# An antibody Fv against a plasmid stabilization protein

Our target was a plasmid stabilization protein from Pseudomonadota. The site lay across a helix near its N-terminus, together with neighbouring loops and strands and a helical stretch near the C-terminus.

Target sequence: MTRARFTREARAEFLAQTAYYETLRKGLGARFRAEIEQAAQLAATFPLHGRPGPASTRSRLVADFPFKLVYAQADFGILIHAVAGDHQLPEYWLGRVRRNGT

Starting Fv: VH: QVQLVQSGAEVKKPGSSVKVSCKASGYTFTSFAYSWVRQAPGQGLEWMGRIIPRFDIANYAQKFQGRVTITADKSTSTAYMELSSLRSEDTAVYYCARARPIGLGRFVPDYWGQGTTVTVSS VL: QSVLTQPPSASGTPGQRVTISCSGSSSIFASLYINWYQQLPGTAPKLLIYDNNYKARGVPDRFSGSKSGTSASLAISGLQSEDEADYYCAAGIVSKNTDVFGGGIKLTVL

Backbone model:
């Protein structure tokens, strides 16, 4: 059974961004959460469809929101290291991959 | 290649309205927010508001709440700012700026239009 | 009361290092991320520094940013005549979904 798990840092990003979107419009945070969960499921099901990145990571775009999931393969499926905005500094999450990966 | 091109200068009478346009090109319009900033002659920069075109959500500085309306047309990649009930102190250069979303509700204006001079005189 | 306060002017001579400041109340300022803009006469502002200390693309290495407690600084080393401009600090007030600019500082190169 292939699973998607979030690191502590990625979960913090997810929750903080969800809360922010809810301040903009009621229900927008819930939509963001749903799209993140769908992107995570697709990445777990088709891990090699993500765009290759450094340190054996891949990324998958989140539908309707300017975000991507940065993830790597794991024994349980995939480990998501970042919920990254499309225009944030490239690879700002790279230190997390080295700390949390094997 | 990134460009923000604003509409031309305007001369307005007190009590009227002005609508300034800002056309974006060279990138995906809906990947950014758009801020409006004005500068009265000899004065500093004053933030007026921002729109997030993807969600059609605008936020305004308290000073302009009720007089400013900021909109976007995704089909033409154009942001608009309309200021109503104009007074002489609204005479300023009005800038649009592309605001990069860097997460957690933070935005960084990283490219600016050329500015639009609005003169309010009787 | 401005959220961000800047002195009205500063000056320096070519080759000097000058520091331009931006300050605010301790209750708010610590949570802010400071951006810096240069505005040459008759032109639109240009982003120099974002998130306290990151240089924008194409900005010379002689520009640097820093932030502590209740103040932030833009440092310009090797001052040049072309650095004569107005400089603004700016930040987002995330809780209000708004941004704010400091009052600006006119730098004169003597």
């Amino acid at each position: 059974m292939t699973r998607a798990r979030f690191t502590r840092e990625a979960r913090a990003e997810f929750l903080a961004q969800t809360a922010y979107y809810e301040t903009l419009r009621k229900g927008l945070g819930a939509r963001f959460r749903a799209e993140i969960e769908q992107a995570a499921q697709l990445a777990a099901t088709f891990p090699l469809h993500g765009r290759p990145g450094p340190a054996s990571t891949r990324s998958r775009l989140v539908a309707d929101f300017p975000f991507k999931l940065v993830y790597a393969q794991a024994d349980f499926g995939i480990l998501i290291h970042a919920v990254a905005g499309d225009h944030q500094l490239p690879e700002y999450w790279l230190g997390r991959v080295r700390r949390n990966g094997t | 290649q990134v460009q923000l091109v604003q509409s031309g200068a305007e001369v307005k009478k007190p009590g009227s309205s002005v609508k300034v346009s800002c056309k974006a090109s060279g990138y995906t319009f809906t990947s950014f927010a758009y801020s409006w900033v004005r500068q009265a002659p000899g004065q500093g920069l004053e933030w007026m508001g921002r729109i997030i075109p993807r969600f059609d959500i605008a936020n305004y500085a308290q000073k302009f709440q009720g007089r400013v309306t900021i909109t976007a047309d995704k089909s033409t990649s154009t942001a608009y700012m309309e200021l109503s009930s104009l007074r002489s102190e609204d005479t300023a250069v009005y800038y649009c700026a592309r605001a990069r979303p860097i997460g957690l509700g933070r935005f960084v204006p990283d490219y600016w239009g050329q500015g639009t001079t609005v003169t309010v005189s009787s | 009361q401005s959220v961000l306060t800047q002195p009205p002017s500063a000056s320096g001579t070519p080759g000097q290092r000058v520091t331009i400041s931006c300050s605010g109340s301790s209750s708010i300022f610590a949570s802010l991320y400071i951006n810096w803009y240069q505005q040459l006469p008759g032109t639109a502002p240009k982003l120099l520094i974002y998130d306290n200390n990151y240089k924008a693309r194409g900005v010379p290495d002689r520009f640097s940013g820093s932030k502590s407690g209740t103040s932030a600084s833009l440092a310009i080393s090797g001052l040049q005549s072309e650095d004569e401009a107005d400089y603004y600090c700016a930040a987002g007030i995330v809780s209000k979904n708004t941004d704010v600019f400091g009052g600006g500082i006119k730098l004169t190169v003597l």

Antibody residues carry H: for the heavy chain or L: for the light chain, numbered sequentially along each, and residues without a prefix belong to the target. All structures were computed, and every effect came from comparing predicted interfaces, with nothing measured. Each step placed a mutation in the best design so far, which I will call the template.

In the first template, CDR-H2 lay against Y21, L24, R25, L28 and the loop from D64 to P66. CDR-H1 met H87, while CDR-H3 stretched from H87 and Q88 across to A16 and Q17.

## The helix face from Y20 to L28

We began in CDR-H2 with H:I52R, and predicted affinity was far lower. The isoleucine had only grazed Y20 and L24, and with arginine there the antibody could not be placed reliably. A long, charged side chain may have been hard to accommodate beside these largely nonpolar residues, even though the original contact was light.

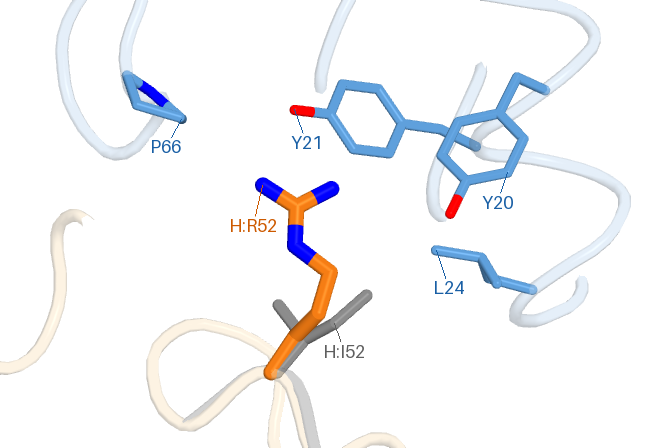
H:I52R is laid onto the template's pose near Y20, Y21, L24 and P66, with the old side chain gray, the new one orange and target residues blue. The close-ups each come from a single predicted structure, whose polar contacts are dashed; the text counts only contacts that most of the models share.

The next step, H:G105S in CDR-H3, gave a large predicted loss. The glycine had sat just within reach of Y20, and the serine variant had no trustworthy pose. Glycine fits tight spaces and allows backbone angles that other residues resist, and either property could have mattered here.

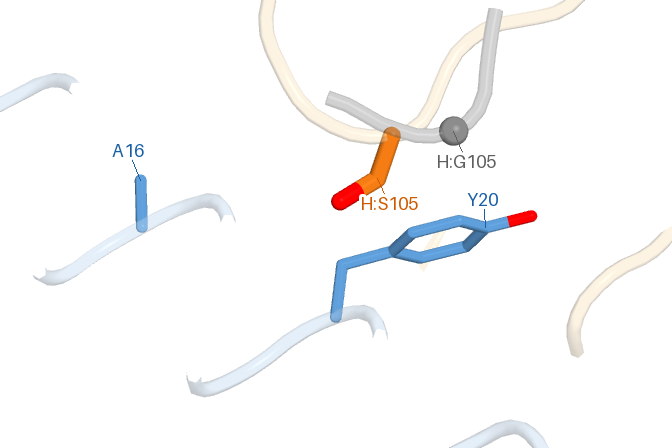
H:G105S is shown with A16 and Y20 of the target.

Over in CDR-L3, L:N97V ranked lower than the template. The asparagine had brushed Y20, T23 and L24. Valine branches close to the backbone and has no amide for hydrogen bonding, but its complex was too uncertain to show which difference counted.

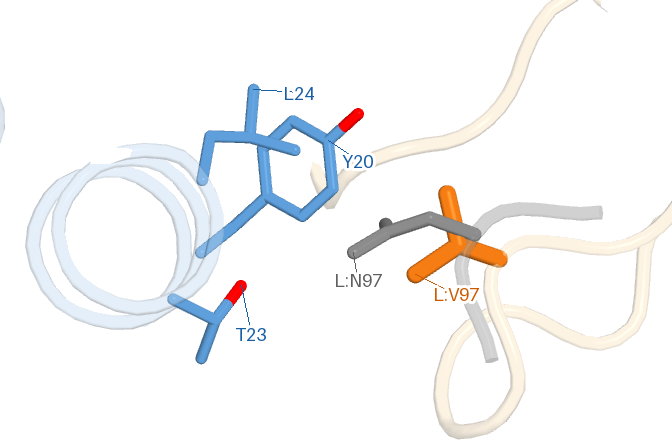
L:N97V appears beside Y20, T23 and L24.

Back in CDR-H2, H:F55L came out far behind in the prediction. The phenylalanine had nestled against Y21, L28 and F65 while its backbone hydrogen-bonded to R25. Leucine left no dependable pose, which suggests that hydrophobicity alone could not replace a broad, flat ring between the target's aromatics.

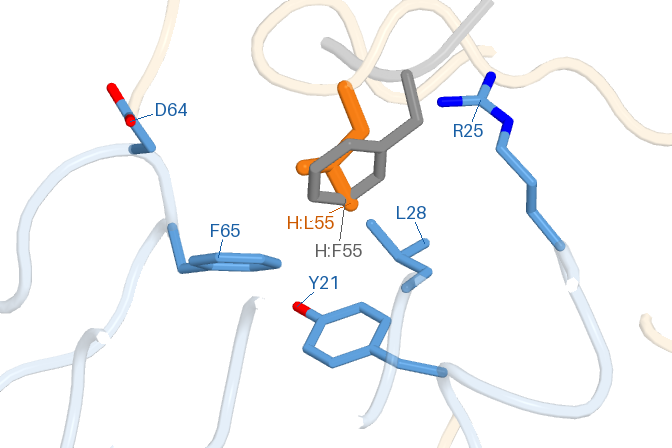
H:F55L is drawn among Y21, R25, L28, D64 and F65.

At the same position, H:F55R made the modelled interaction much weaker. Again the placement was unresolved. Arginine had plenty of reach, but it would have brought a positive charge into a hydrophobic patch near R25. Both substitutions pointed to a need for phenylalanine's shape and nonpolar surface.

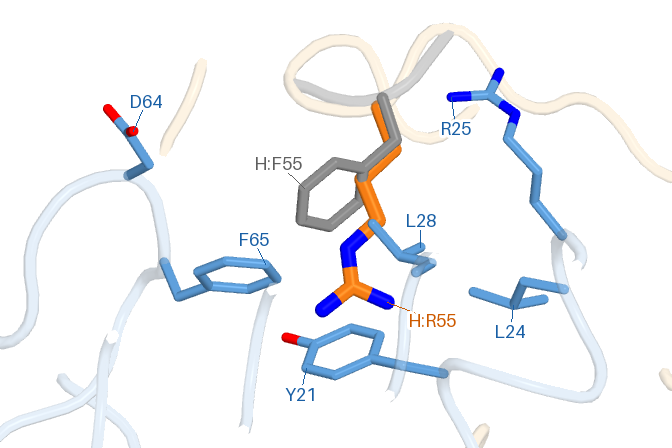
H:F55R is laid onto the template's pose near Y21, R25, L28 and F65.

With H:G105L in CDR-H3, the design ranked far lower. No convincing arrangement replaced the glycine's glancing contact with Y20. Since a small polar side chain and a larger nonpolar one fared alike, the likely difficulty was having a side chain at all. The starting Fv remained the template.

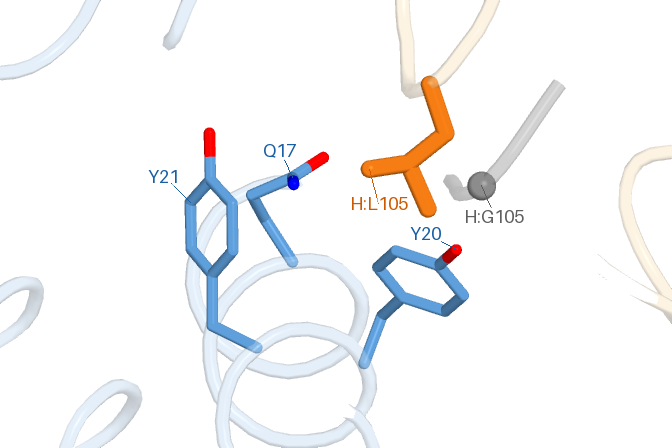
H:G105L is shown with Q17, Y20 and Y21.

## The loop at H87 and Q88

Near the start of CDR-H3, H:R100I produced a large predicted gain and became the template. Arginine had rested on H87 and hydrogen-bonded to its backbone, and isoleucine kept only the packing. Elsewhere, H:P101 took over from H:R54 against P66, and L:Y54 in CDR-L2 reached E91 and Y92. My reading is that a compact, uncharged residue let the surrounding loops settle more favorably, which outweighed the lost hydrogen bond.

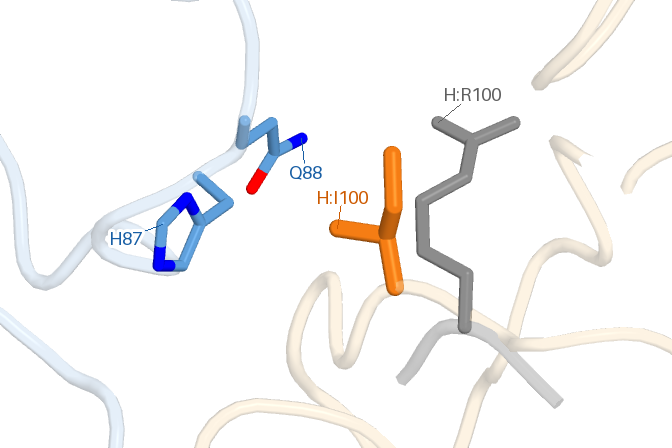
H:R100I appears next to H87 and Q88.

Two residues along, H:I102P left predicted affinity much lower. Isoleucine had leaned on Q88, whereas proline scarcely reached it. Proline also restricts the backbone and removes its amide hydrogen, so a change in loop shape may have added to the loss of packing.

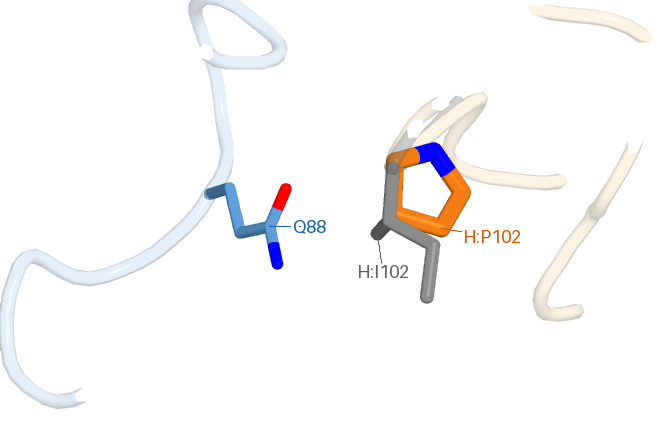
H:I102P is drawn with Q88.

## The tip of CDR-H3 and the helix around E13

H:L104Y came out ahead in the prediction and was carried forward. Like leucine, tyrosine covered A16 and made a backbone hydrogen bond to Q17, but it also extended to E13. Around it, H:P101 met F67, the H:G105 backbone bonded to Q17, and L:Y50 met Q88, although L:Y54 slipped off E91. The ring probably helped by covering more of the helix, where alanine's small side chain left room.

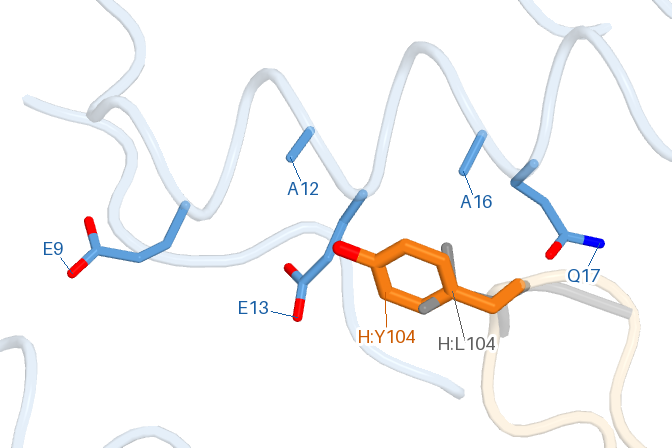
H:L104Y is shown along E9, A12, E13, A16 and Q17.

Next door, H:G103Q strengthened the modelled interaction and also entered the template. Glycine had merely skimmed Q17 and F67. Glutamine lay against E13 and Y92 and hydrogen-bonded to Q88, spanning parts of the target that are distant in sequence. This glycine, unlike H:G105, apparently had usable space beside it.

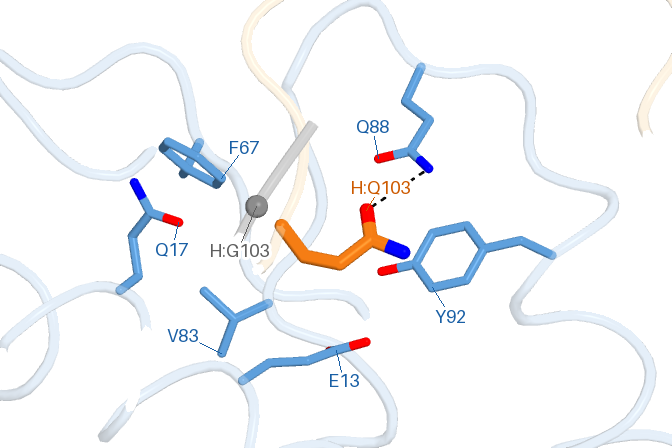
H:G103Q appears among E13, Q17, F67, Q88 and Y92.

At that position, H:Q103S then ranked about level, and the template kept glutamine. Serine held the E13 contact but gave up Y92 and the bond to Q88, while H:P101 left F67. Those contacts therefore seemed dispensable. The advantage over glycine may have come from what serine and glutamine shared: contact with E13 and a less flexible backbone.

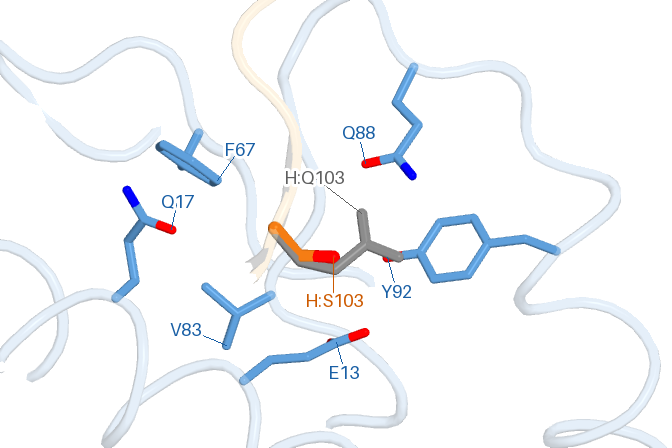
H:Q103S is drawn with E13, Q17, F67, Q88 and Y92.

The following step, H:Y104S, brought a predicted loss. In this template the tyrosine lay across A12, E13 and A16. Serine retained the backbone bond to Q17 but none of that packing, and H:P101 again left F67. Because the F67 contact had gone without evident cost in the previous step, the missing ring was the likelier cause.

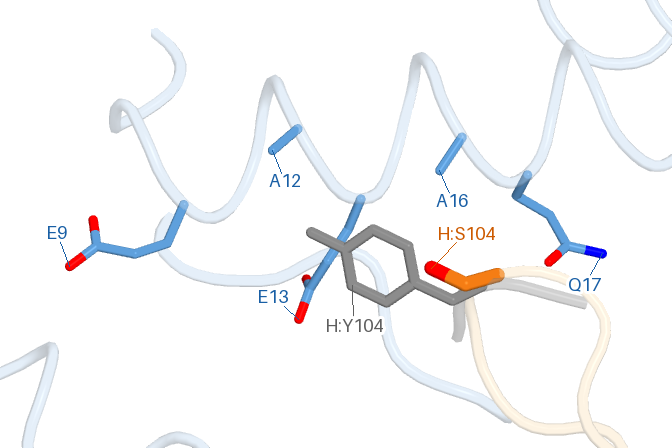
H:Y104S is shown beside A12, E13, A16 and Q17.

## Around H87 and along the N-terminal helix

In the light-chain framework, L:Y50R fell far behind in the prediction. Tyrosine's packing against Q88 gave way to a hydrogen bond from arginine to the H87 backbone. H:P101 and H:I102 also gained contact with H87, and the H:D56 backbone bonded to R25. However, H:Q103 no longer rested on E13 or Y92, nor H:P101 on F67. Arginine seems to have shifted how CDR-H3 sat, and the new contacts did not compensate.

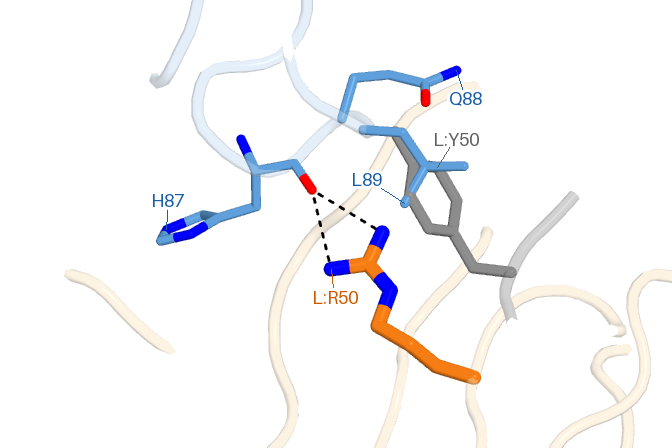
L:Y50R appears with H87, Q88 and L89.

For H:F107W, later in CDR-H3, predicted affinity was lower. Phenylalanine had pressed against Y20, while tryptophan hydrogen-bonded to it instead, and H:I100 lost its contact with H87. The larger ring may have nudged the loop out of place. As with L:Y50R, an exchange of packing for a hydrogen bond was not favored.

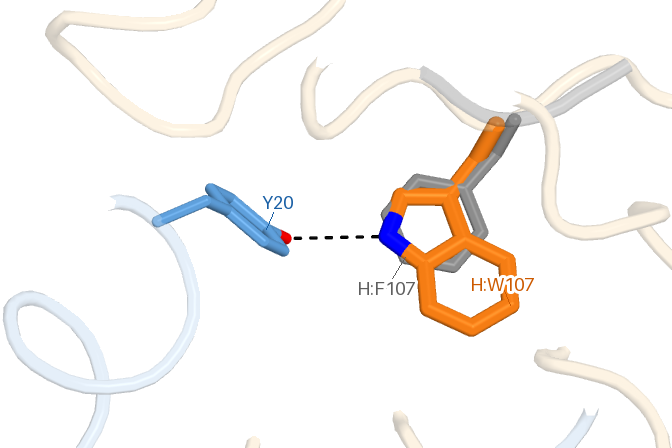
H:F107W is drawn beside Y20.

In CDR-H1, H:S31R left the ranking essentially unchanged, so serine stayed. It had made only faint contact with P66 and H87. Arginine lay on P66, hydrogen-bonded to the F65 backbone and formed a salt bridge with D86, while H:F55 lost its packing against Y21. That loss, or the cost of ordering and desolvating arginine, may have cancelled the additions, but the contacts alone did not settle it.

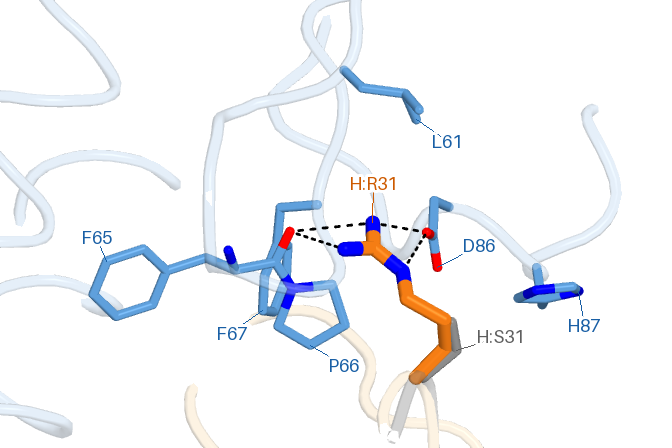
H:S31R is shown among F65, P66, D86 and H87.

Back at the tip of CDR-H3, H:Y104F roughly tied with the template, which retained tyrosine. Phenylalanine reproduced the packing on A12, E13 and A16 and the backbone bond to Q17. Set beside leucine and serine, this suggested that the aromatic ring did the work and the hydroxyl added little.

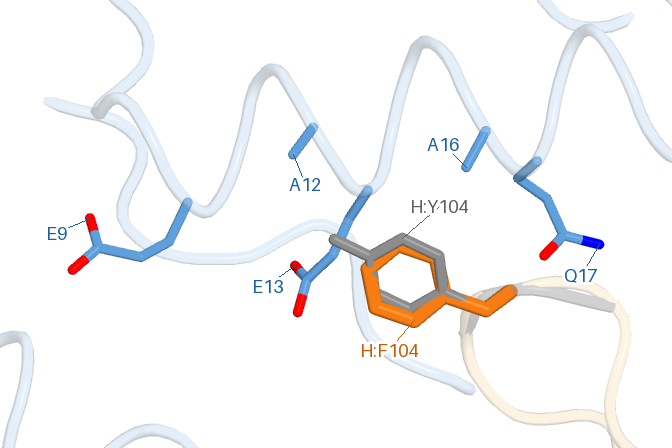
H:Y104F appears along A12, E13, A16 and Q17.

With H:F32S in CDR-H1, the modelled interaction was about as strong as before, and the template stood. Serine gave up most of phenylalanine's contact with H87. Its neighbour H:S31 now packed against that histidine and hydrogen-bonded to it, and H:Q103 bonded to the V83 backbone. These adjustments plausibly made up for the ring.

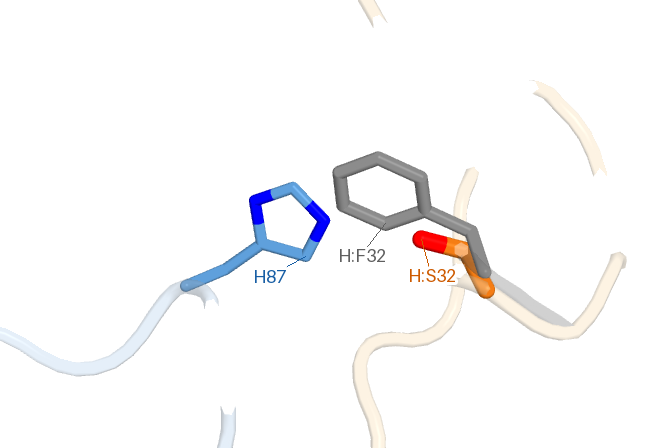
H:F32S is drawn with H87.

## The interface as a whole

The best design overall carried H:R100I + H:G103Q + H:L104Y. It ranked far higher than the starting Fv, and its interface was predicted with confidence.

Final Fv: VH: QVQLVQSGAEVKKPGSSVKVSCKASGYTFTSFAYSWVRQAPGQGLEWMGRIIPRFDIANYAQKFQGRVTITADKSTSTAYMELSSLRSEDTAVYYCARAIPIQYGRFVPDYWGQGTTVTVSS VL: QSVLTQPPSASGTPGQRVTISCSGSSSIFASLYINWYQQLPGTAPKLLIYDNNYKARGVPDRFSGSKSGTSASLAISGLQSEDEADYYCAAGIVSKNTDVFGGGIKLTVL

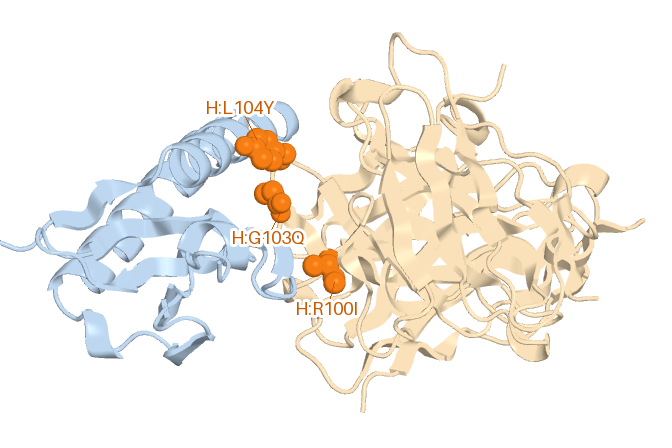
The final complex shows the target in pale blue and the antibody in pale orange, with side chains that differ from the start as orange spheres.

So what did this target want from a binder? Along the N-terminal helix, the predictions favored aromatic rings of the appropriate size: H:F55 against Y21 and L28 and the adjacent F65, H:F107 against Y20, and tyrosine or phenylalanine at H:104 over A12, E13 and A16. They also favored glycine at H:105 and asparagine at L:97, which hydrogen-bonded to Y20 in the final model.

At H87 and Q88, they favored uncharged packing from H:I100, H:I102 and L:Y50. Between the two regions, glutamine or serine served at H:103, while H:31 and H:32 tolerated the mutations tried.

The predictions argued against arginine at H:52, H:55, H:100 or L:50, proline at H:102, tryptophan at H:107, valine at L:97, a side chain at H:105, and removal of the ring at H:55 or H:104. On this surface, well-fitted packing was generally a better guide to predicted affinity than an extra hydrogen bond or salt bridge.